Designing a minibinder against a Bacillus sigma-70 region 2 domain

A methionine on one of the target's helices lies at the heart of this binding site, with nonpolar side chains around it and acidic ones on either flank. The target is an RNA polymerase sigma-70 region 2 domain-containing protein from Bacillus, and the binder has 82 residues. All structures and outcomes described here are computed predictions rather than measurements.

Target sequence: MIRVKDIEIVEGLRKQDMLALHTAIDRYGDLIYKVVHSVLDTAHSKVLVDECVDDILLIVWYNISSYDEKRGKFRNWLISVAKFKAIDYKRKSNKVYQLQEFQQKIYVEGKNVNLTKYEGILSVNIFWEF

Starting binder: MEYKFSPRTLKVLDRILREQPGINIGPGFKVDGKPISLEDKVEFWRRAVEGLKESPEADEEAIKRAEKILKKYEEAYRREKQ

Backbone model:
Amino acid sequence: MIRVKDIEIVEGLRKQDMLALHTAIDRYGDLIYKVVHSVLDTAHSKVLVDECVDDILLIVWYNISSYDEKRGKFRNWLISVAKFKAIDYKRKSNKVYQLQEFQQKIYVEGKNVNLTKYEGILSVNIFWEF
Amino acid sequence: MEYKFSPRTLKVLDRILREQPGINIGPGFKVDGKPISLEDKVEFWRRAVEGLKESPEADEEAIKRAEKILKKYEEAYRREKQ
């Protein structure tokens, strides 16, 4: 079996080659699933986890242009996208839990809450290196 | 190269085929700096079409687009073998 390099997958995705998407799913699908499951655990159905994973794969396909090799490795970008989307899913399906964590974080950290940089946290371009 | 299509892969493929009118069919994917062979492209799309047809949830438009893509690669491969 031929080993495909991450950069070759990225280049194929940029050219919208579905074989490159298939290769990314083969290599990183389990990683993406594990990341989503770790965020959505305990309170969320398998259906919701599967939907989140599917959305992440569509983000990879439609938004590969936001990945920049100079900012970090493709694997780390994928983890960031997966975490971001899973947190978004968790907020939508467990709004009370998210509000309580948000309120506790503000209370504990007081004057250093980064609410004005929410665009940066929700933008996968900024947080490659979790 | 043998392509295995999971239900998740087929679901994502179906959505992309239905929603993206300008899918690039060209030889964009490379391994070790060389384009994937036309034979591999044909095999990939044969397996994709087969998987979509076997899926009860696959959209008819997605199947037709996948078949059109397969036909283009089959024709290109046939010409290469002459």

The methionine is target Met18, and the starting binder surrounds it with side chains from its first and second helices and an intervening loop. The first helix also runs past target Asp50, Asp54 and Asp55, while the loop reaches target Glu8 and Asp17. Each round makes substitutions in the running best, which is initially this design.

Round 1 changes binder Phe5 to Ile, in the loop before the first helix. Given this substitution, the variant is expected to bind about as well as the running best, which stays in place. Isoleucine rests against target His22 as phenylalanine did, so an aromatic ring appears unnecessary. Nearby, binder Tyr3 and Lys4 lose their contacts, and binder Arg8 trades a salt bridge with target Asp50 for one with Asp30.

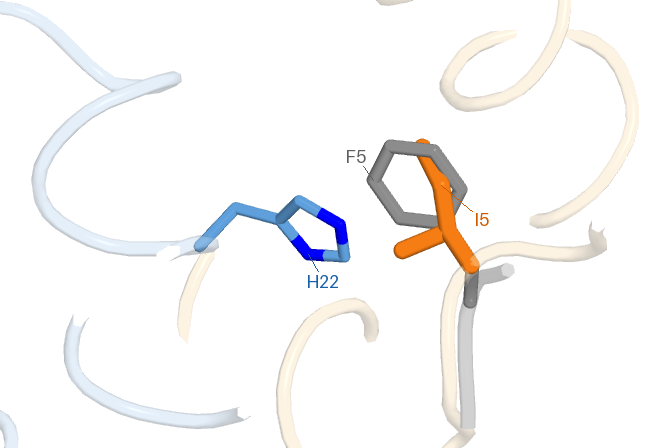
Phe5 to Ile beside target His22, with the old side chain gray, the new one orange and target residues blue. Here and below, any dashes link polar atoms that lie close in one sampled model; the text goes by what most predictions agree on, which may be fewer bonds.

Round 2 changes binder Asn24 to Arg and Asp32 to Glu, both in the loop between the helices. Once these are in the sequence, predicted affinity is far lower. Asn24 had hydrogen-bonded to the backbone of target Lys15, and the backbone of Asp32 to target Glu8. Longer side chains may disturb this loop, but the variant cannot be placed reliably, and neither substitution can be singled out.

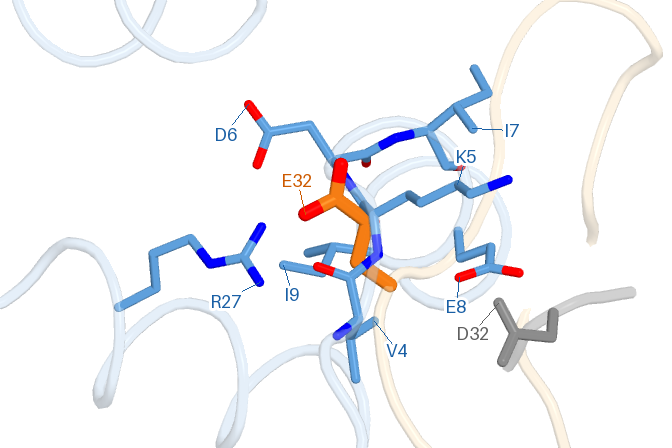
Asp32 to Glu, overlaid on the earlier pose, near target Val4, Ile7 and Glu8.

Round 3 changes binder Tyr3 to Trp and Lys4 to Arg, near the N-terminus. Here the pair sharply lowers predicted binding. Tyr3 had leaned on target Leu19, and the backbone of Lys4 had hydrogen-bonded to target His22. Both substitutions keep the general chemistry, yet no dependable binding arrangement emerges, and the contacts do not explain why.

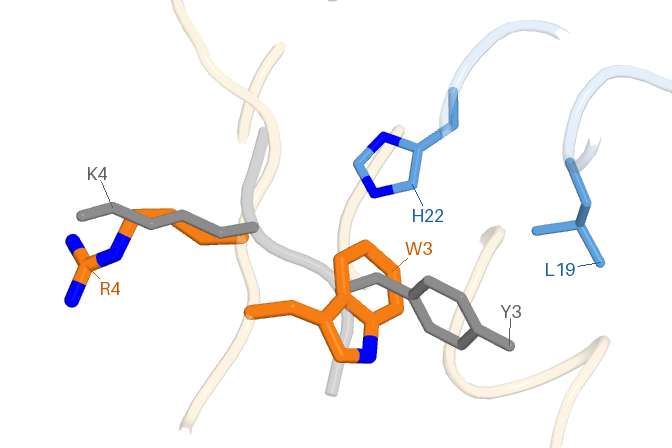
Tyr3 to Trp and Lys4 to Arg, with target Leu19 and His22.

Round 4 changes binder Arg8 to Ala and Thr9 to Tyr, in the first helix. This variant is modelled to bind far worse and is dropped. Arg8 had formed salt bridges with target Asp50 and Asp54 while lying against Val53 and Leu57, and Thr9 had touched target Ile25. The variant's placement is uncertain. Lost charge, added bulk or both could be responsible.

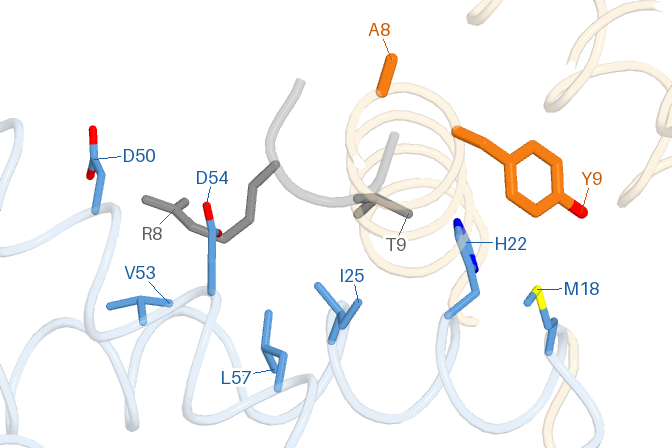
Arg8 to Ala and Thr9 to Tyr, overlaid on the earlier pose, near target Ile25, Asp50 and Asp54.

Round 5 combines binder Lys11 to His, in the first helix, with Asp32 to Glu. For this variant, computed affinity declines steeply, and no trustworthy complex is obtained. Histidine is shorter than lysine and mostly neutral, so it is a poor candidate to maintain the salt bridge with target Asp54. However, Asp32 to Glu was also present in round 2 and may contribute.

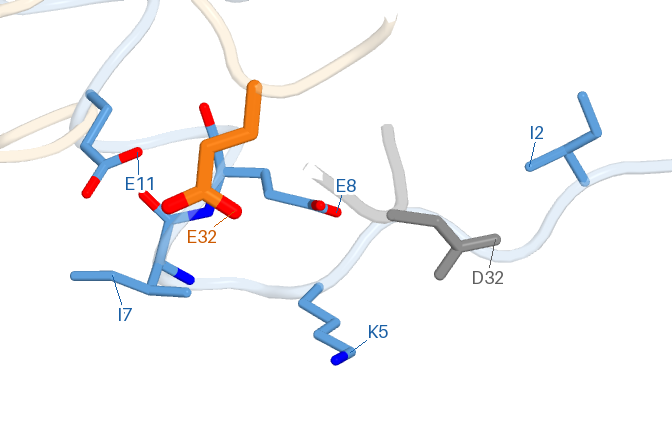
Asp32 to Glu, overlaid on the earlier pose, near target Lys5, Glu8 and Glu11.

Round 6 changes binder Arg15 to Glu, further along the first helix. Given this substitution, the variant is expected to fall far short of the running best. Arginine had paired with target Asp55 and lain against Leu58. Glutamate reverses the charge beside an acidic surface, so repulsion is a reasonable inference, although the variant has no reliable position in which to check it.

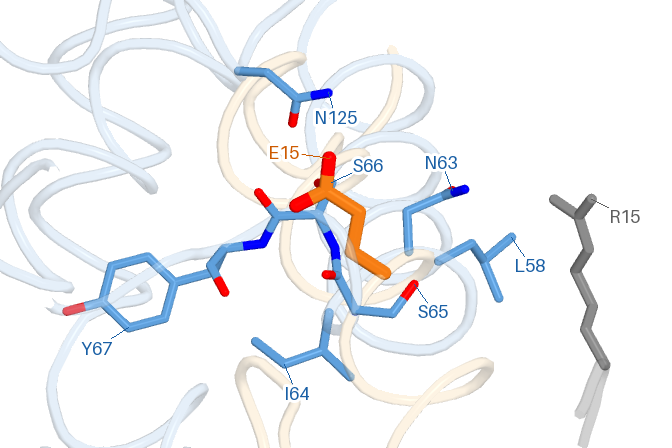
Arg15 to Glu, overlaid on the earlier pose, near target Leu58, Asn63 and Tyr67.

Round 7 changes binder Lys11 to Asp. Once it is in the sequence, predicted affinity is much lower. The lysine that paired with target Asp54 becomes a residue of the same charge as its partner, and the binder's placement becomes uncertain. This isolated change suggests that position 11 needs a positive charge, which is also consistent with the histidine variant.

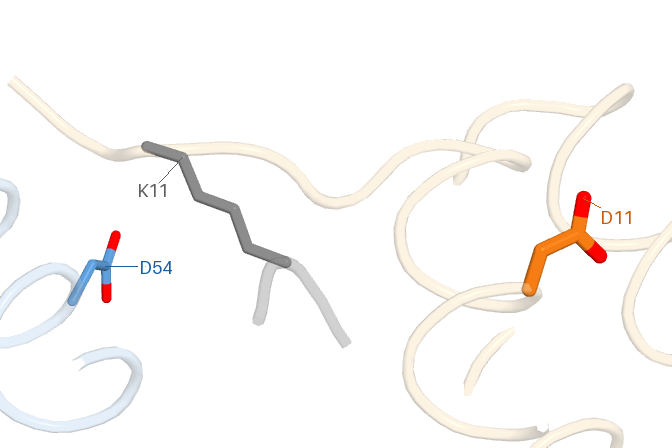
Lys11 to Asp, overlaid on the earlier pose, with target Asp54.

Round 8 changes binder Lys41 to Met, in the second helix. Here the substitution greatly lowers predicted binding. Lysine had formed a salt bridge with target Asp17, whereas methionine only grazes Asp17 and Leu19. The backbone hydrogen bond from binder Lys4 to target His22 also disappears. Since methionine is similar to lysine in length, the missing charge is the likely cause.

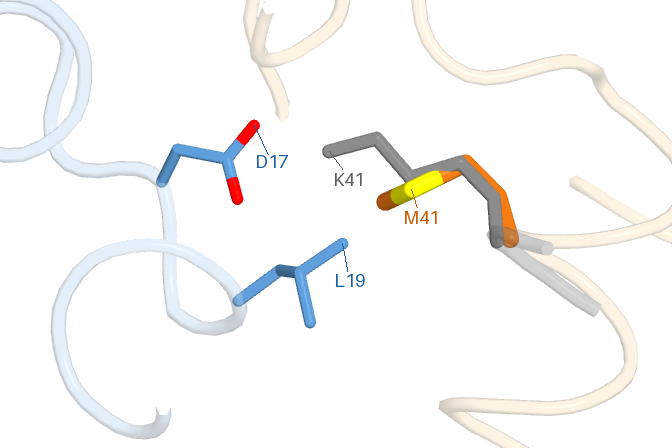
Lys41 to Met, with target Asp17 and Leu19.

Round 9 changes binder Leu13 to Lys, in the first helix. The variant is predicted to bind far worse and is set aside. Leucine had nestled against target Met18, while the lysine variant finds no convincing fit. Burying a charge among nonpolar side chains is costly, which probably accounts for the result.

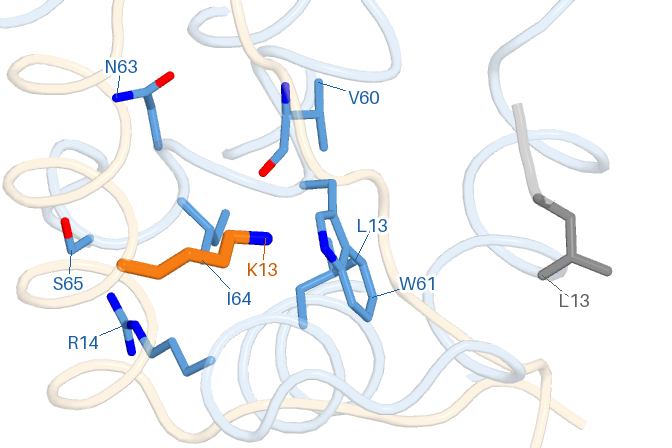
Leu13 to Lys, overlaid on the earlier pose, near target Leu13, Val60 and Trp61.

Round 10 changes binder Leu13 to Met and, in the loop between the helices, Phe29 to Leu. For this variant, predicted affinity improves, and it becomes the running best. Met13 keeps a nonpolar contact with target Met18. Leu29 retains contacts with target Glu8, Leu19 and Ala20 and the backbone hydrogen bond to Asp17, but gives up phenylalanine's side-chain contacts with Val4, Asp17 and Thr23. A more comfortable fit may outweigh the narrower reach, though the gain cannot be assigned to either substitution.

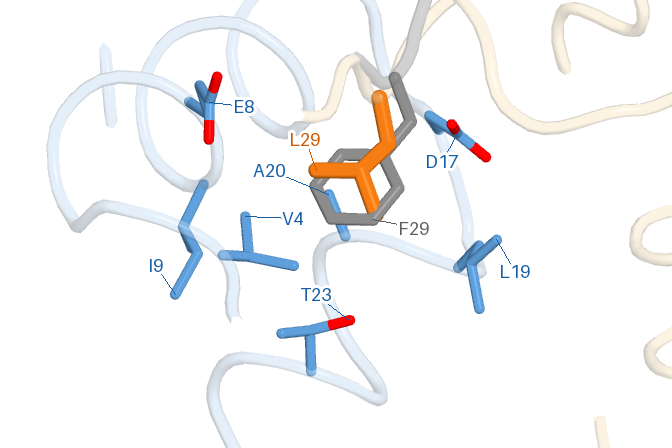
Phe29 to Leu among target Val4, Glu8, Asp17, Leu19, Ala20 and Thr23.

Round 11 changes binder Ile36 to Val, in the same loop. Given this substitution, the variant is expected to surpass the running best, and it is carried forward. Valine is one carbon smaller but still meets target Leu19, while binder Arg8 shifts from target Leu57 toward Asp50. The smaller branched side chain may seat more easily, but the contacts offer no clear explanation.

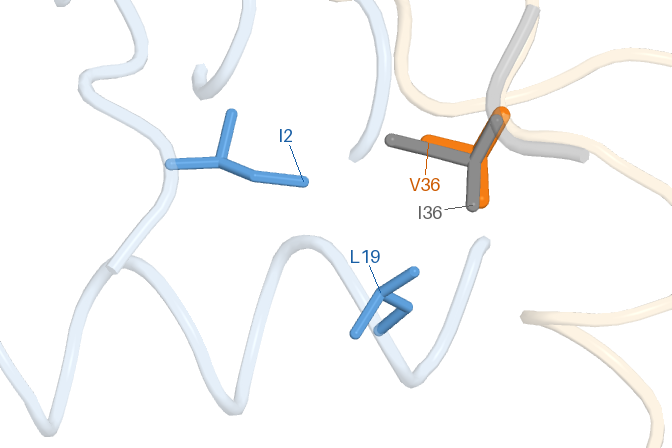
Ile36 to Val, with target Ile2 and Leu19.

Round 12 combines binder Arg8 to Ala with Phe44 to Tyr, in the second helix. Once both are present, predicted affinity is far lower, and the complex cannot be modelled with confidence. In the running best, Arg8 hydrogen-bonds to target Tyr33 as well as bridging Asp50 and Asp54, and Phe44 covers target Met18, Leu19 and His22. Both variants lacking Arg8 fare poorly, which points to its importance, but tyrosine's hydroxyl could also be unwelcome beside Met18.

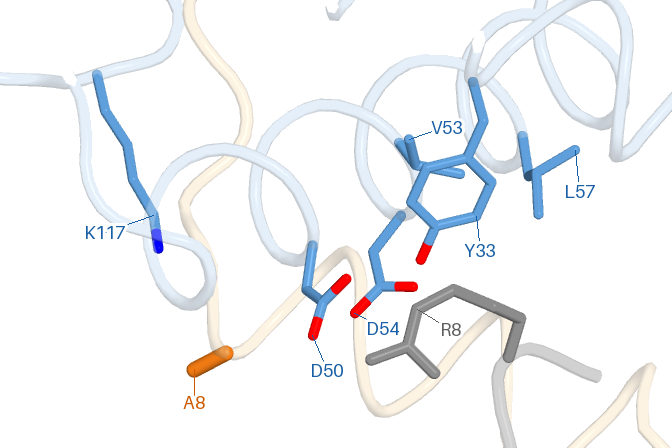
Arg8 to Ala, overlaid on the earlier pose, near target Tyr33, Asp50 and Asp54.

Round 13 changes binder Thr9 to Ser. Here the substitution keeps predicted binding about steady, and the running best is retained. Serine still touches target Ile25, and binder Arg8 moves back toward target Leu57. Threonine's extra methyl group seems to contribute little.

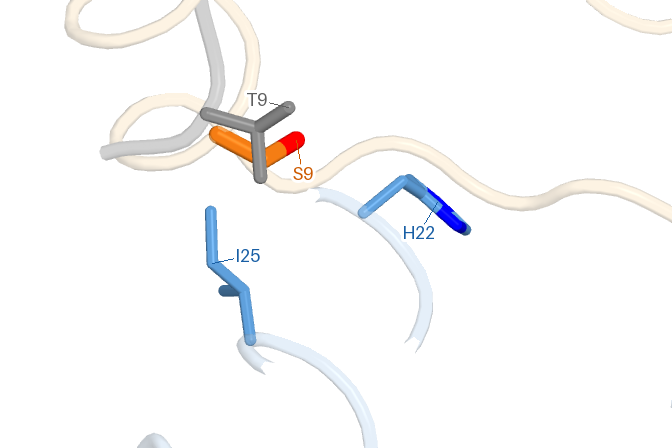
Thr9 to Ser, with target His22 and Ile25.

Round 14 repeats binder Thr9 to Ser and adds Ile25 to Val in the binder's connecting loop. The variant shows no clear predicted gain or loss and is not adopted. Ser9 again meets the target's own Ile25, while binder position 25 makes no consistent target contact with either side chain. Binder Arg15 regains a salt bridge with target Asp55, without evident benefit.

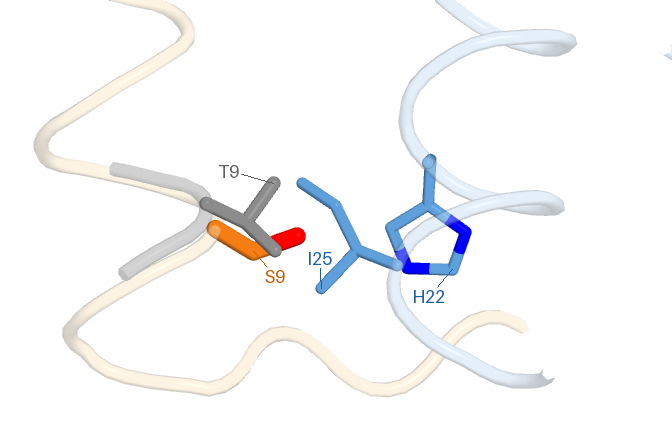
Thr9 to Ser in the doubly substituted variant, with target His22 and Ile25.

Round 15 changes binder Val36 to Ala and Lys41 to Ile. For this variant, computed affinity declines sharply. Both old side chains had pressed against target Leu19, which their replacements scarcely reach, and the salt bridge with target Asp17 is gone. New contacts, including one between binder Ile23 and target Trp61, do not compensate. Round 8 suggests that losing the charge could be enough, so alanine's share is unknown.

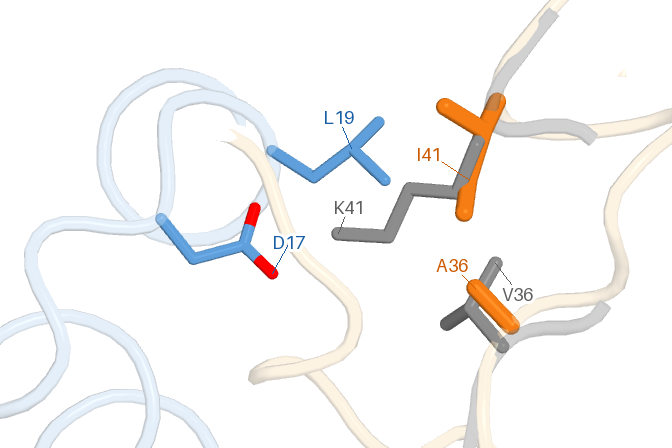
Lys41 to Ile and Val36 to Ala, with target Asp17 and Leu19.

Round 16 changes binder Lys41 to Arg. Given this substitution, the variant is expected to roughly equal the running best, so lysine stays. Arginine preserves the salt bridge with target Asp17 but loses the contact with Leu19, and binder Asn24 recovers its hydrogen bond to target Lys15. Set beside methionine and isoleucine, this result suggests that positive charge is what matters at position 41.

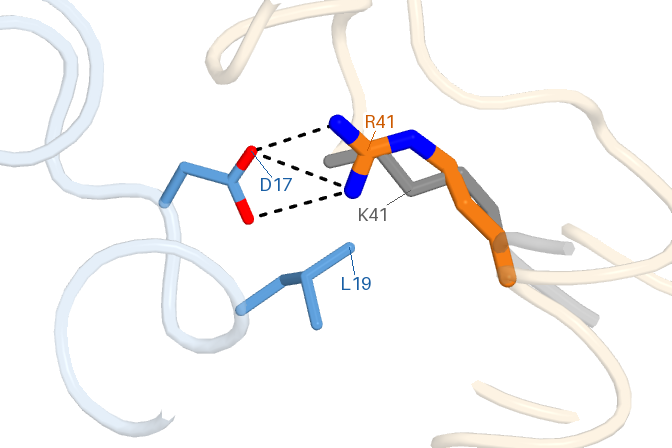
Lys41 to Arg, with target Asp17 and Leu19.

Round 17 changes binder Glu19 to Arg, in the first helix, and Phe44 to Asp. Once these are in the sequence, predicted affinity is much lower. Arg19 lies against target Tyr62 without the hydrogen bond that glutamate made. Asp44 keeps contact with target Leu19 but no longer reaches Met18 or His22. Replacing a large ring with a small charged group plausibly harms this nonpolar patch, although the two effects cannot be separated.

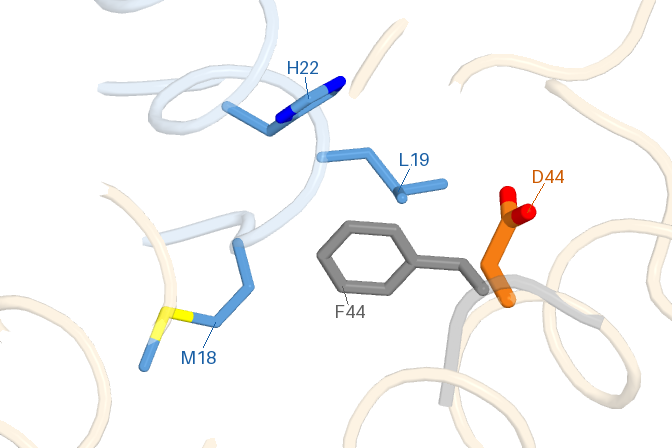
Phe44 to Asp, with target Met18, Leu19 and His22.

Round 18 changes binder Phe5 to Pro. Here the substitution raises predicted binding, and the variant becomes the running best. Proline only brushes target His22, but binder Thr9 shifts from target Ile25 onto His22, and binder Arg8 settles against target Ile25 and Leu57. Isoleucine kept the His22 contact without any gain, so the benefit may come from proline restraining the backbone ahead of the first helix.

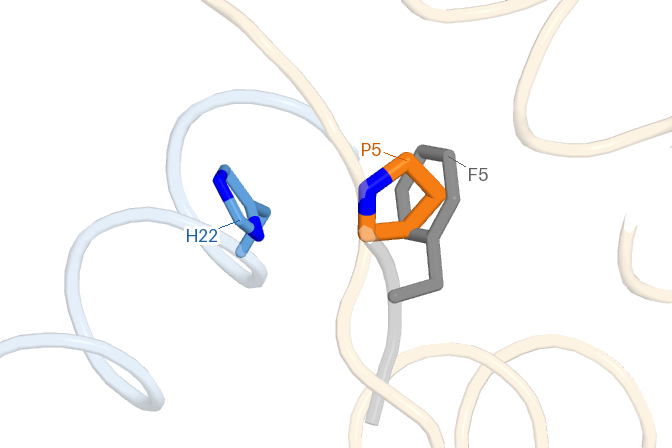
Phe5 to Pro, with target His22.

The best design overall carries Phe5 to Pro, Leu13 to Met, Phe29 to Leu and Ile36 to Val. It is predicted to bind far better than the starting design, and its interface is modelled with confidence.

Final binder: MEYKPSPRTLKVMDRILREQPGINIGPGLKVDGKPVSLEDKVEFWRRAVEGLKESPEADEEAIKRAEKILKKYEEAYRREKQ

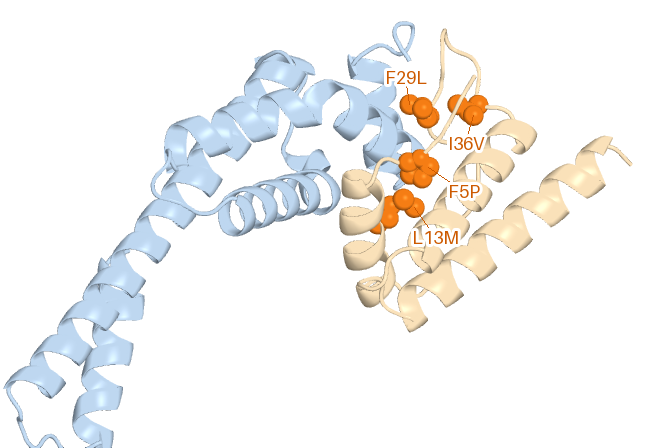
The whole final complex, with the target pale blue, the binder pale orange and side chains that differ from the start as orange spheres.

The predictions favor a binder that covers the target's nonpolar centre and places positive charges opposite its flanking aspartates. Binder Met13, Ile16, Leu17, Phe44 and Trp45 enclose target Met18, while Tyr3, Leu29, Val36 and Phe44 cover target Leu19. Nonpolar side chains suit these positions, and moderate size is enough at 29 and 36. The connecting loop adds backbone hydrogen bonds to target Glu8 and Asp17. Proline is favored at binder position 5, and either threonine or serine serves at 9.

On the flanks, the predictions favor Lys11 opposite target Asp54, lysine or arginine at 41 opposite Asp17, and Arg15 over Leu58, although its salt bridge with Asp55 comes and goes. Arg8, bridging target Asp50 and Asp54, also appears worth keeping, though it is never replaced alone. The clearest things to avoid are acidic residues at binder positions 11 and 15, an uncharged residue at 41, and a charge at 13 against target Met18.